# Side-chain swaps in a minibinder against the distal tail protein

The target is the distal tail protein: MKSKFVFSGQSSDDYCLTIEYMPSYSTAKKNIDTYSVPGRSGALIFDTGTFGNVTQSYEVWLKAPSGMNTHKTAREIANWLLGQKGYQRLEDTYDPEVYRKAYFSGPVDVENWFGKYGRCKLDFTCMPQRWLKSGEFRQDMASSGTLYNNWQPALPLIEISGTGSCMIRVGRHLVGVSDIPGDGLVIDCETQNAYSGETNCNDLIILDGGFPVLDNGENKITILLGDVATLKITPRWWCI

The starting binder is: QKKFTSKSKSSRKSAWALFKAIVAFRSALRQGGDNDEDREKAMEKIVEKLEKKGNKKVAKKFEAVAEEL

Computed backbone of the complex, before any changes:
Amino acid sequence: MKSKFVFSGQSSDDYCLTIEYMPSYSTAKKNIDTYSVPGRSGALIFDTGTFGNVTQSYEVWLKAPSGMNTHKTAREIANWLLGQKGYQRLEDTYDPEVYRKAYFSGPVDVENWFGKYGRCKLDFTCMPQRWLKSGEFRQDMASSGTLYNNWQPALPLIEISGTGSCMIRVGRHLVGVSDIPGDGLVIDCETQNAYSGETNCNDLIILDGGFPVLDNGENKITILLGDVATLKITPRWWCI
Amino acid sequence: QKKFTSKSKSSRKSAWALFKAIVAFRSALRQGGDNDEDREKAMEKIVEKLEKKGNKKVAKKFEAVAEEL
């Protein structure tokens, strides 16, 4: 079978699992609060701007390999899925352009069917984001350019090398660097940290509009000042 | 070694002054509006501040970058 899922770097194929049915892909629910006002029809809405976790399920069957039974096979599957710490990468062949950050908390309940065959349903708890694999690639922006975001506002990783001071435009944001470290500078807009190797470099940067966000639509990248030898941006595109 | 250290600190101070001027300019444009009169007034005020502090080279660099913003 050509269909599979990959969790924490290991494939369902390696655990004798076959996805029986094409999975459903639900979008995350928006977190909202409602509030009723006496004498007024309808509820008021407070939109928190956040989304809840999503369950991703796979209905699978297994065939125990030579020298094993379904019970022993199920034990190895459980060790894999329940043996992980925190959120792990989850992807499958049905939606190959994205991955999820997922956690598996069980159970692994294999229903014996016949002989070496069993069935189970595996439920993964996923963060709401679907991360695009295209967003993992570093984009060379040393000659200026545009990063077009088709999706939700993204929090990029920015890598700068060069000498002396510089200033770059990242969409509606400005990033000034007072002295580019010899080993280069990394600005992680997700964690809101600047660093060079293991050294924190937040005191070397000045930001206008805060840490860069790649808004939906066109994001112009321009080197406004300085001797920037390389400018690489990892966009980290994501959708709901 | 001391010569390089002293130059680095001086260059960093100049860069910081320039960055703060550019940030102040963009802030002024958000508040006042993006028309030629408001742009020129904001630019003149910042240039005056920089020159009053003896940062004439920074003021010149600020003017060049401000034209692109």

The structures and the effect of every swap are computed predictions, not measurements.

1. If glutamine in place of Leu18 and lysine in place of Arg26 were the only differences from the starting binder, would predicted binding remain the same? No, it would decrease. In the starting binder's first helix, Leu18 rests against target Leu225, while Arg26 touches target Leu174, hydrogen-bonds to the backbone of Arg172 and forms a salt bridge with Asp208. The mutant cannot be placed reliably on the target, so its contacts are unknown. Either the polarity of glutamine or the more limited hydrogen bonding of lysine could be responsible.

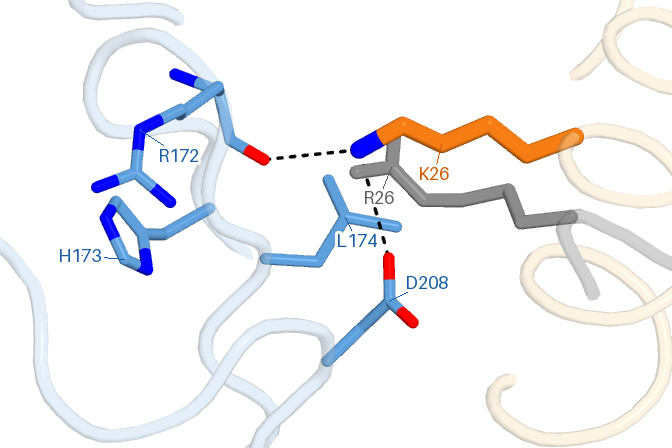
Lysine in place of binder Arg26, with the old side chain gray, the new one orange, and target Arg172, His173, Leu174 and Asp208 blue. Dashes in these pictures mark polar contacts in a single prediction; the text counts only contacts that most of the models share.

2. Would isoleucine in place of Phe19 and threonine in place of Val23 hurt the binder's modelled grip? No, binding is expected to hold steady, and the starting design remains the running best. Binder Phe19 lies against target Met167, Gly176 and Ile206, whereas isoleucine meets Cys166 and Met167. The binder shifts, and its position 23 moves from target Asp208 to Ile206. The new contacts may roughly offset those lost here and elsewhere.

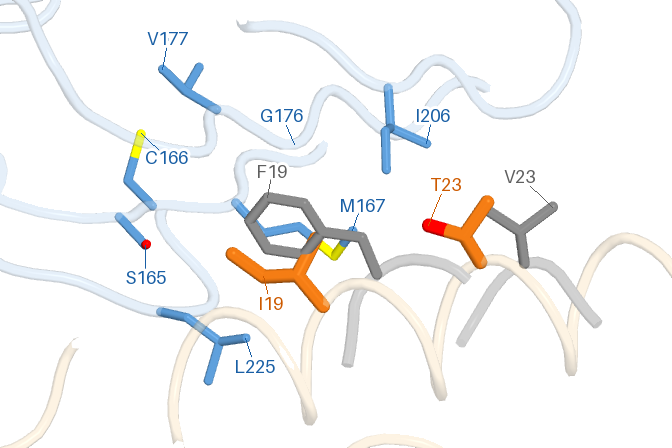
Isoleucine and threonine in place of binder Phe19 and Val23, with target residues including Cys166, Met167, Gly176 and Ile206.

3. Should valine in place of the binder's Ile22 go into the next round? Yes; it seems to boost predicted binding, and this mutant becomes the running best. Valine keeps the contact with target Met167 and adds Leu174. Binder Leu18 now reaches target Met167 too, and binder Val65 trades target Leu225 for Leu224. A slightly smaller nonpolar side chain may let the helix settle more snugly against the target's strands.

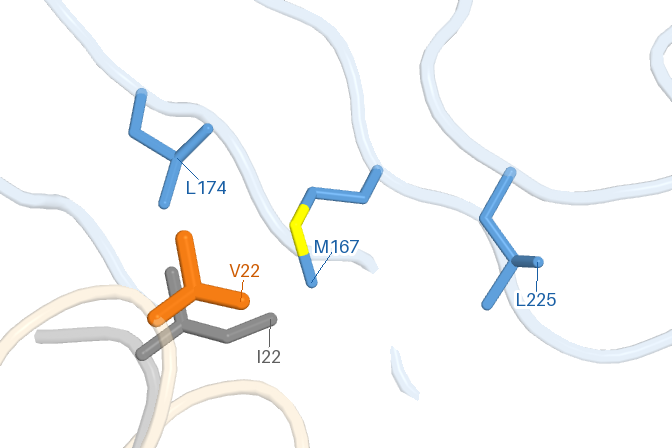
Valine in place of binder Ile22, with target Met167, Leu174 and Leu225.

4. What is the predicted outcome of phenylalanine in place of the binder's Ala15 and alanine in place of its Val23? An improvement, and both swaps are carried forward. Ala15 only grazes target Ser165 and Ser178, but the ring spreads over both and over Cys166, Met167, Gly176 and Val177. Binder position 23 stays against target Asp208. The binder also shifts, so that its Arg26 gives up its earlier contacts, including the salt bridge, and hydrogen-bonds to the backbone of target Gly171. The surface buried by the ring is a plausible source of the gain, though neither swap is tested alone.

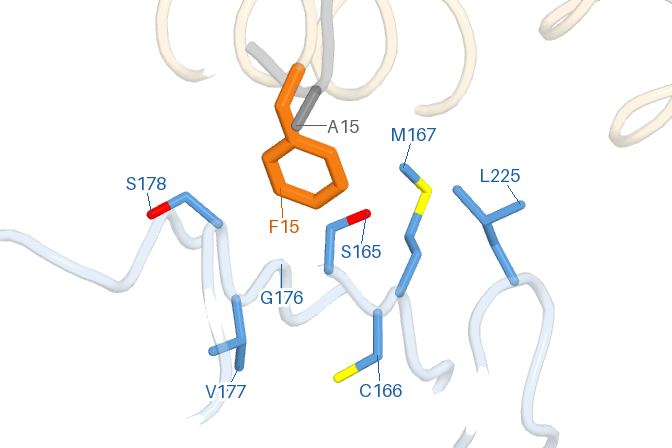
Phenylalanine in place of binder Ala15, with target residues including Ser165, Cys166, Met167, Gly176, Val177 and Ser178.

5. Does isoleucine in place of the binder's Phe15, with histidine in place of its Arg26, compromise recognition of the target? Yes, predicted recognition suffers, and the running best stands. Of the target residues under the ring, isoleucine keeps only Ser165. Histidine lies against target Arg169, Arg172 and Leu174 but lacks the hydrogen bond to Gly171, and binder Val22 loses touch with target Leu174. Any of these losses could contribute.

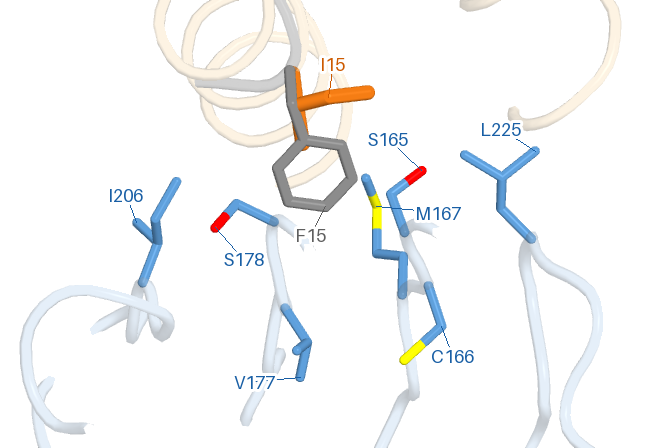
Isoleucine in place of binder Phe15, with target residues including Ser165, Cys166, Met167 and Ser178.

6. If histidine in place of the binder's Phe19 were the only difference from the running best, would predicted binding remain the same? No, it would fall sharply, so the swap is dropped. Phe19 sits on a largely nonpolar patch formed by target Met167, Leu174, Val175, Gly176, Ile206, Leu207 and Asp208. Histidine keeps much of this and even hydrogen-bonds to the backbone of Ile206, but loses Val175 and Gly176. Burying a smaller, more polar ring probably costs more than the hydrogen bond returns.

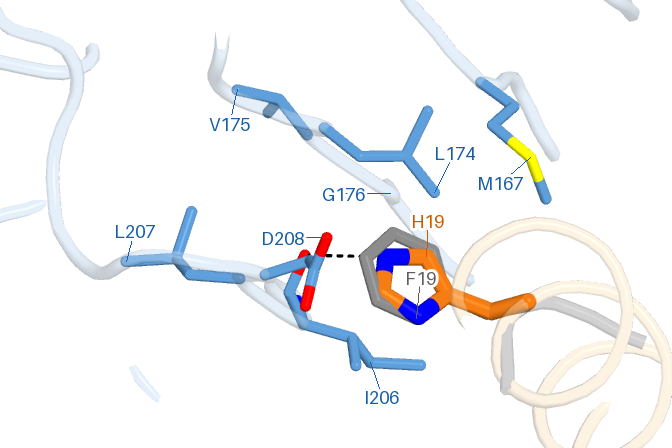
Histidine in place of binder Phe19, with target Met167, Leu174, Val175, Gly176, Ile206, Leu207 and Asp208.

7. Would glutamate in place of Ala23 and valine in place of Arg26 hurt the binder's grip? Yes, they are predicted to weaken it greatly, and neither is kept. Glutamate brings a negative charge up against target Asp208, where repulsion is likely. Valine, short and unable to hydrogen-bond through its side chain, loses arginine's contacts with target Arg169 and Gly171. A new hydrogen bond from binder Arg30 to the backbone of target Arg172 apparently does not make up the difference.

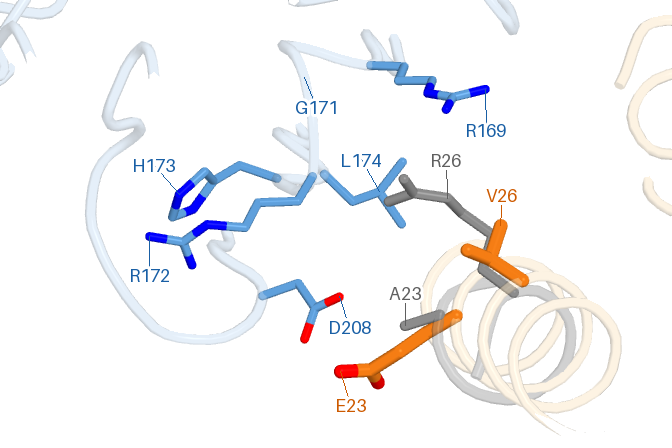
Glutamate and valine in place of binder Ala23 and Arg26, with target residues including Arg169, Gly171, Arg172 and Asp208.

8. Should a binder with tyrosine in place of Phe4, methionine in place of Arg12, valine in place of Arg26 and isoleucine in place of Val65 go into the next round? No; the combination seems to undermine predicted binding. Binder positions 4 and 12 have little contact before or after, and position 65 moves from target Leu225 to Leu224. Valine again makes no lasting contact where arginine bonded to target Gly171. That loss is a reasonable suspect, although the other swaps cannot be cleared.

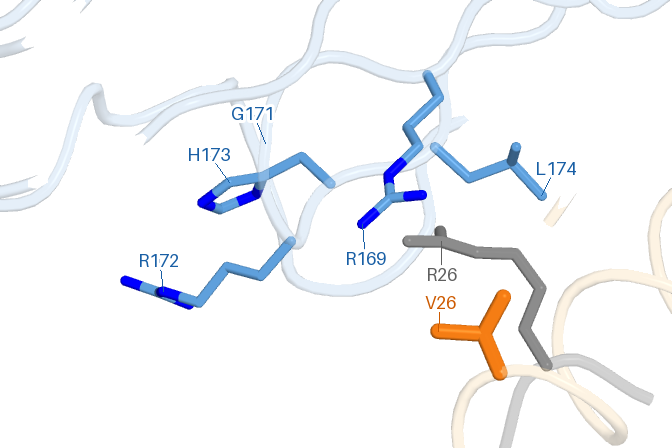
Valine in place of binder Arg26, with target Arg169, Gly171, Arg172, His173 and Leu174.

9. What is the predicted outcome of glutamate in place of the binder's Phe15 and tyrosine in place of its Arg26? No meaningful shift, so the running best is unchanged. Glutamate gives up the ring's broad contact and merely brushes target Ser165 and Ser178. Tyrosine keeps the hydrogen bond to target Gly171, lies against Arg169, Arg172 and Leu174, and removes a positive charge from beside Arg169. Binder Arg30, Val65 and Leu69 also gain contacts. These gains may cancel a loss at position 15, but the paired swaps cannot prove it.

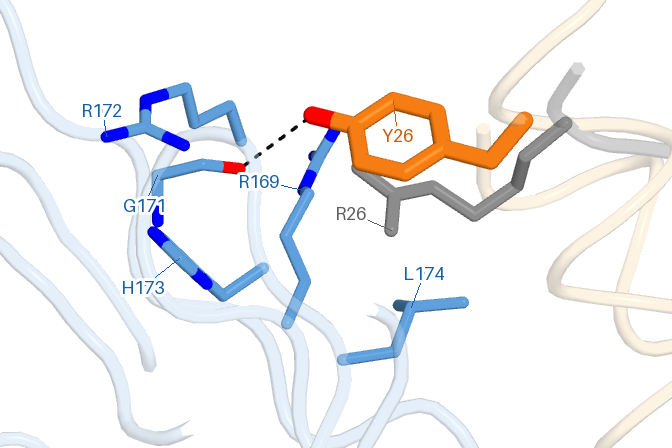
Tyrosine in place of binder Arg26, with target Arg169, Gly171, Arg172, His173 and Leu174.

10. Does isoleucine in place of the binder's Phe15, with lysine in place of its Phe19, compromise recognition? Yes, predicted recognition is severely compromised, and the mutant is set aside. Both rings that covered the target's strands around Met167 and Gly176 are gone, and no dependable arrangement of the complex emerges. A charged lysine would presumably be a poor match for the nonpolar patch beneath position 19.

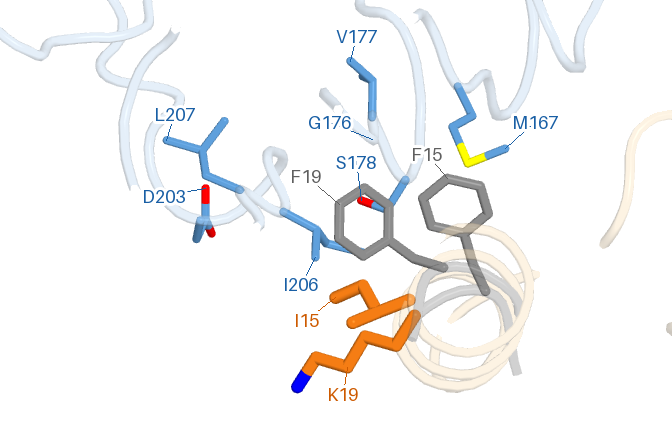
Isoleucine and lysine in place of binder Phe15 and Phe19, with target residues including Met167, Gly176, Val177 and Ile206.

11. If arginine in place of the binder's Lys53 and leucine in place of its Glu68 were the only differences from the running best, would predicted binding remain the same? No, it would increase, and both swaps join the running best. Position 53, in the second helix, has no stable contact with either side chain. Glu68, in the third helix, has none either, but leucine there reaches target Leu224. Binder Val65 also picks up target Leu224, and binder Leu69 meets target Arg169. This extra packing could explain the gain, though an indirect effect of Arg53 is not excluded.

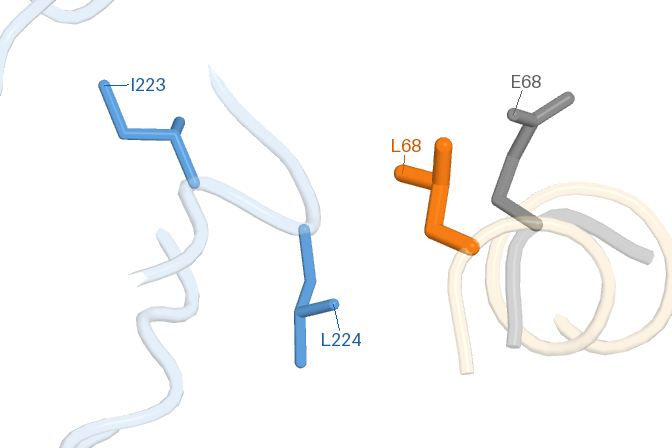
Leucine in place of binder Glu68, with target Ile223 and Leu224.

12. Would tryptophan in place of Phe15 and phenylalanine in place of Leu68 hurt the binder's grip? Yes, computed binding is much weaker, and the running best stands. Tryptophan covers the same target residues as Phe15, so those contacts do not explain the drop. Phenylalanine at position 68 only skims target Leu224 and Arg169, and binder Leu69 loses its contact with the latter. The larger rings may fit less well at either site.

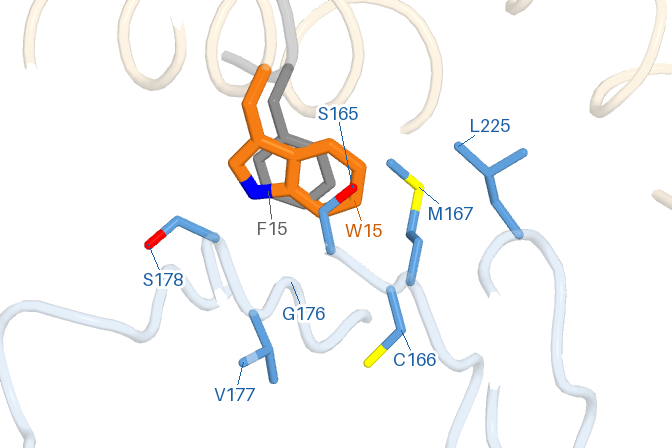
Tryptophan in place of binder Phe15, with target residues including Ser165, Cys166, Met167, Gly176, Val177 and Ser178.

13. Should a binder with tryptophan in place of Phe4, glycine in place of Phe15, methionine in place of Phe19 and lysine in place of Leu69 go forward? No; these swaps seem to undermine predicted binding badly. The mutant's placement is too uncertain to show new contacts. Phe4 had no settled contact to lose, but the other swaps remove both rings from around target Met167 and the leucine from target Arg169 and Leu224. Glycine may also destabilize the first helix.

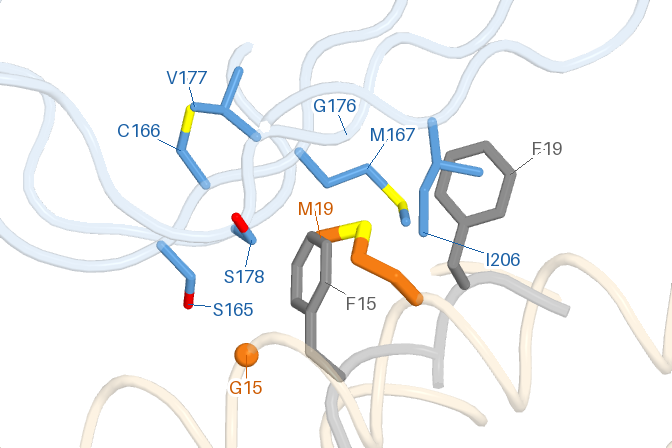
Glycine and methionine in place of binder Phe15 and Phe19, with target residues including Ser165, Met167, Gly176 and Ile206.

14. What is the predicted outcome of isoleucine in place of the binder's Arg12? No appreciable change, and the swap is not kept. Arginine makes only glancing contact with target Ser178 and Asp203, and isoleucine makes none that persists. This position at the rim appears to contribute little.

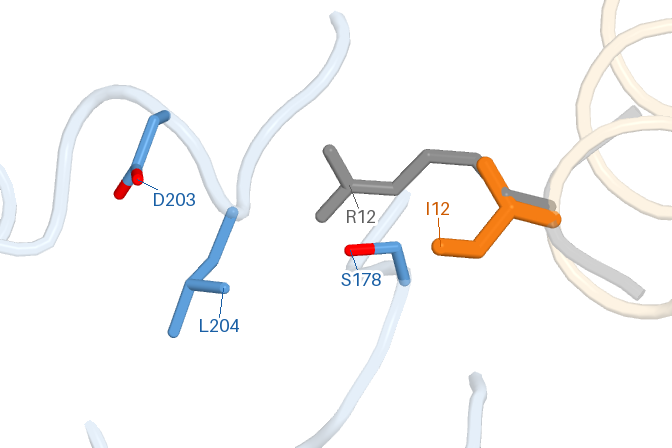
Isoleucine in place of binder Arg12, with target Ser178, Asp203 and Leu204.

15. Does serine in place of the binder's Gln1 compromise recognition? No, predicted recognition is essentially unaffected, and the running best stays as it is. The residue sits in a loop at the tip of the chain, where neither side chain engages the target.

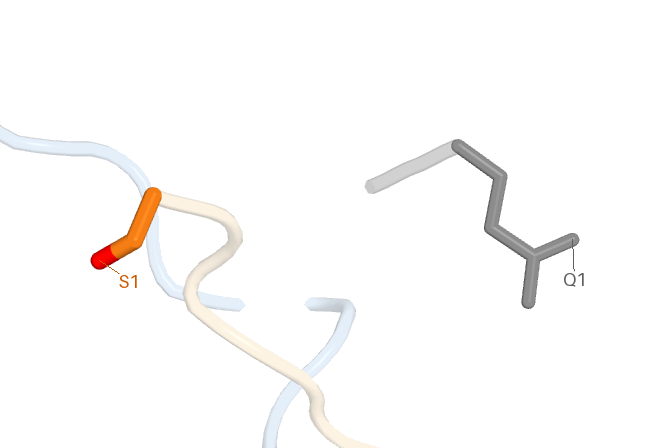
Serine in place of binder Gln1, with the old binder overlaid on the new pose and no target residue near enough to draw.

16. If the binder differed from the running best only by serine in place of Gln1, arginine in place of Trp16, asparagine in place of Ser27 and isoleucine in place of Val65, would predicted binding remain the same? No, it would increase, and all four swaps are carried forward. Binder positions 1 and 27 stay off the interface. Trp16 has no stable contact in the running best, whereas arginine rests on target Ile206, which binder Phe15 now reaches too. Isoleucine keeps valine's contact with target Leu224. Since Ser1 alone made no clear difference, the added packing on Ile206 is a possible explanation, but no single swap can be credited.

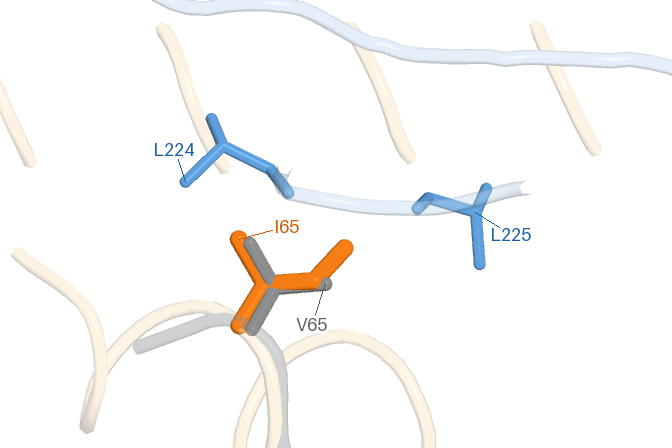
Isoleucine in place of binder Val65, with target Leu224 and Leu225.

17. Would serine in place of Ala23 and leucine in place of Ile65 hurt the binder's grip? Yes, they are predicted to weaken it greatly, and neither is kept. Serine adds a hydrogen bond to target Asp208, and binder Arg26 forms a salt bridge with that same aspartate while leaving target Arg169 and Gly171. Position 65 moves from target Leu224 to Leu225, which binder Phe15 no longer touches. The new polar contacts apparently fail to repay the lost packing and backbone hydrogen bond.

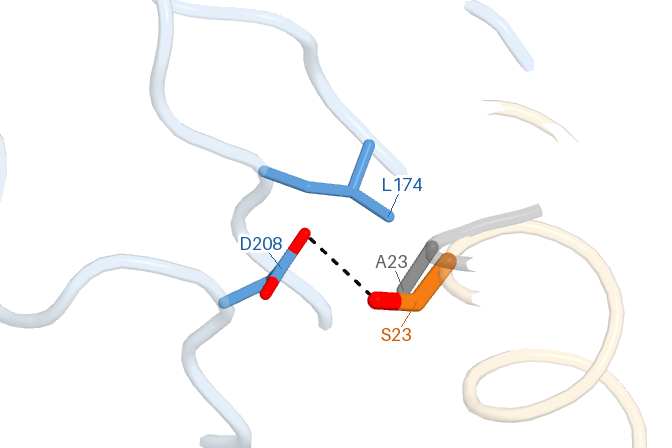
Serine in place of binder Ala23, with target Leu174 and Asp208.

The best design overall is mutant 16, which has a confidently modelled interface and is predicted to bind far better than the starting binder: SKKFTSKSKSSRKSFRALFKAVAAFRNALRQGGDNDEDREKAMEKIVEKLEKRGNKKVAKKFEAIAELL

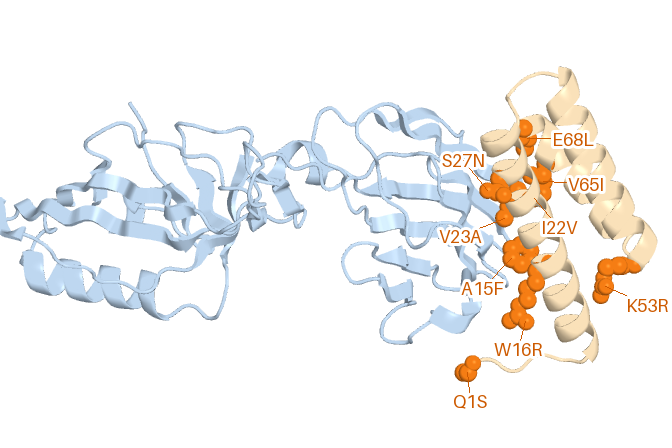
The whole final complex, with the target pale blue, the binder pale orange and the side chains that differ from the start as orange spheres.

The predictions favor a binder whose first helix lays nonpolar side chains across the target's strands. Phenylalanine at binder position 19, over target Met167, Leu174 and Ile206, has the clearest support, although isoleucine is tolerated in an early double mutant. Valine is preferred to isoleucine at position 22, with binder Leu18 alongside on target Met167. Phenylalanine at binder position 15 covers a broad patch around target Cys166 and Gly176, yet it can be spared when glutamate there is paired with tyrosine at 26.

Around this core, the predictions favor a long side chain at binder position 26 that can hydrogen-bond to the backbone of target Gly171, as arginine and tyrosine do. The best design also has a small alanine at 23 beside target Asp208 and an arginine at 16 on target Ile206. Its Ile65, Leu68 and Leu69 form a second, aliphatic patch around target Leu224.

The predictions argue against a polar or charged residue at binder position 19. On the weaker evidence of combined swaps, they also disfavor glutamate or serine at 23, valine at 26, and bulkier rings at 15 and 68 together. An added hydrogen bond or salt bridge is no guarantee of better predicted binding when packing is lost along the way.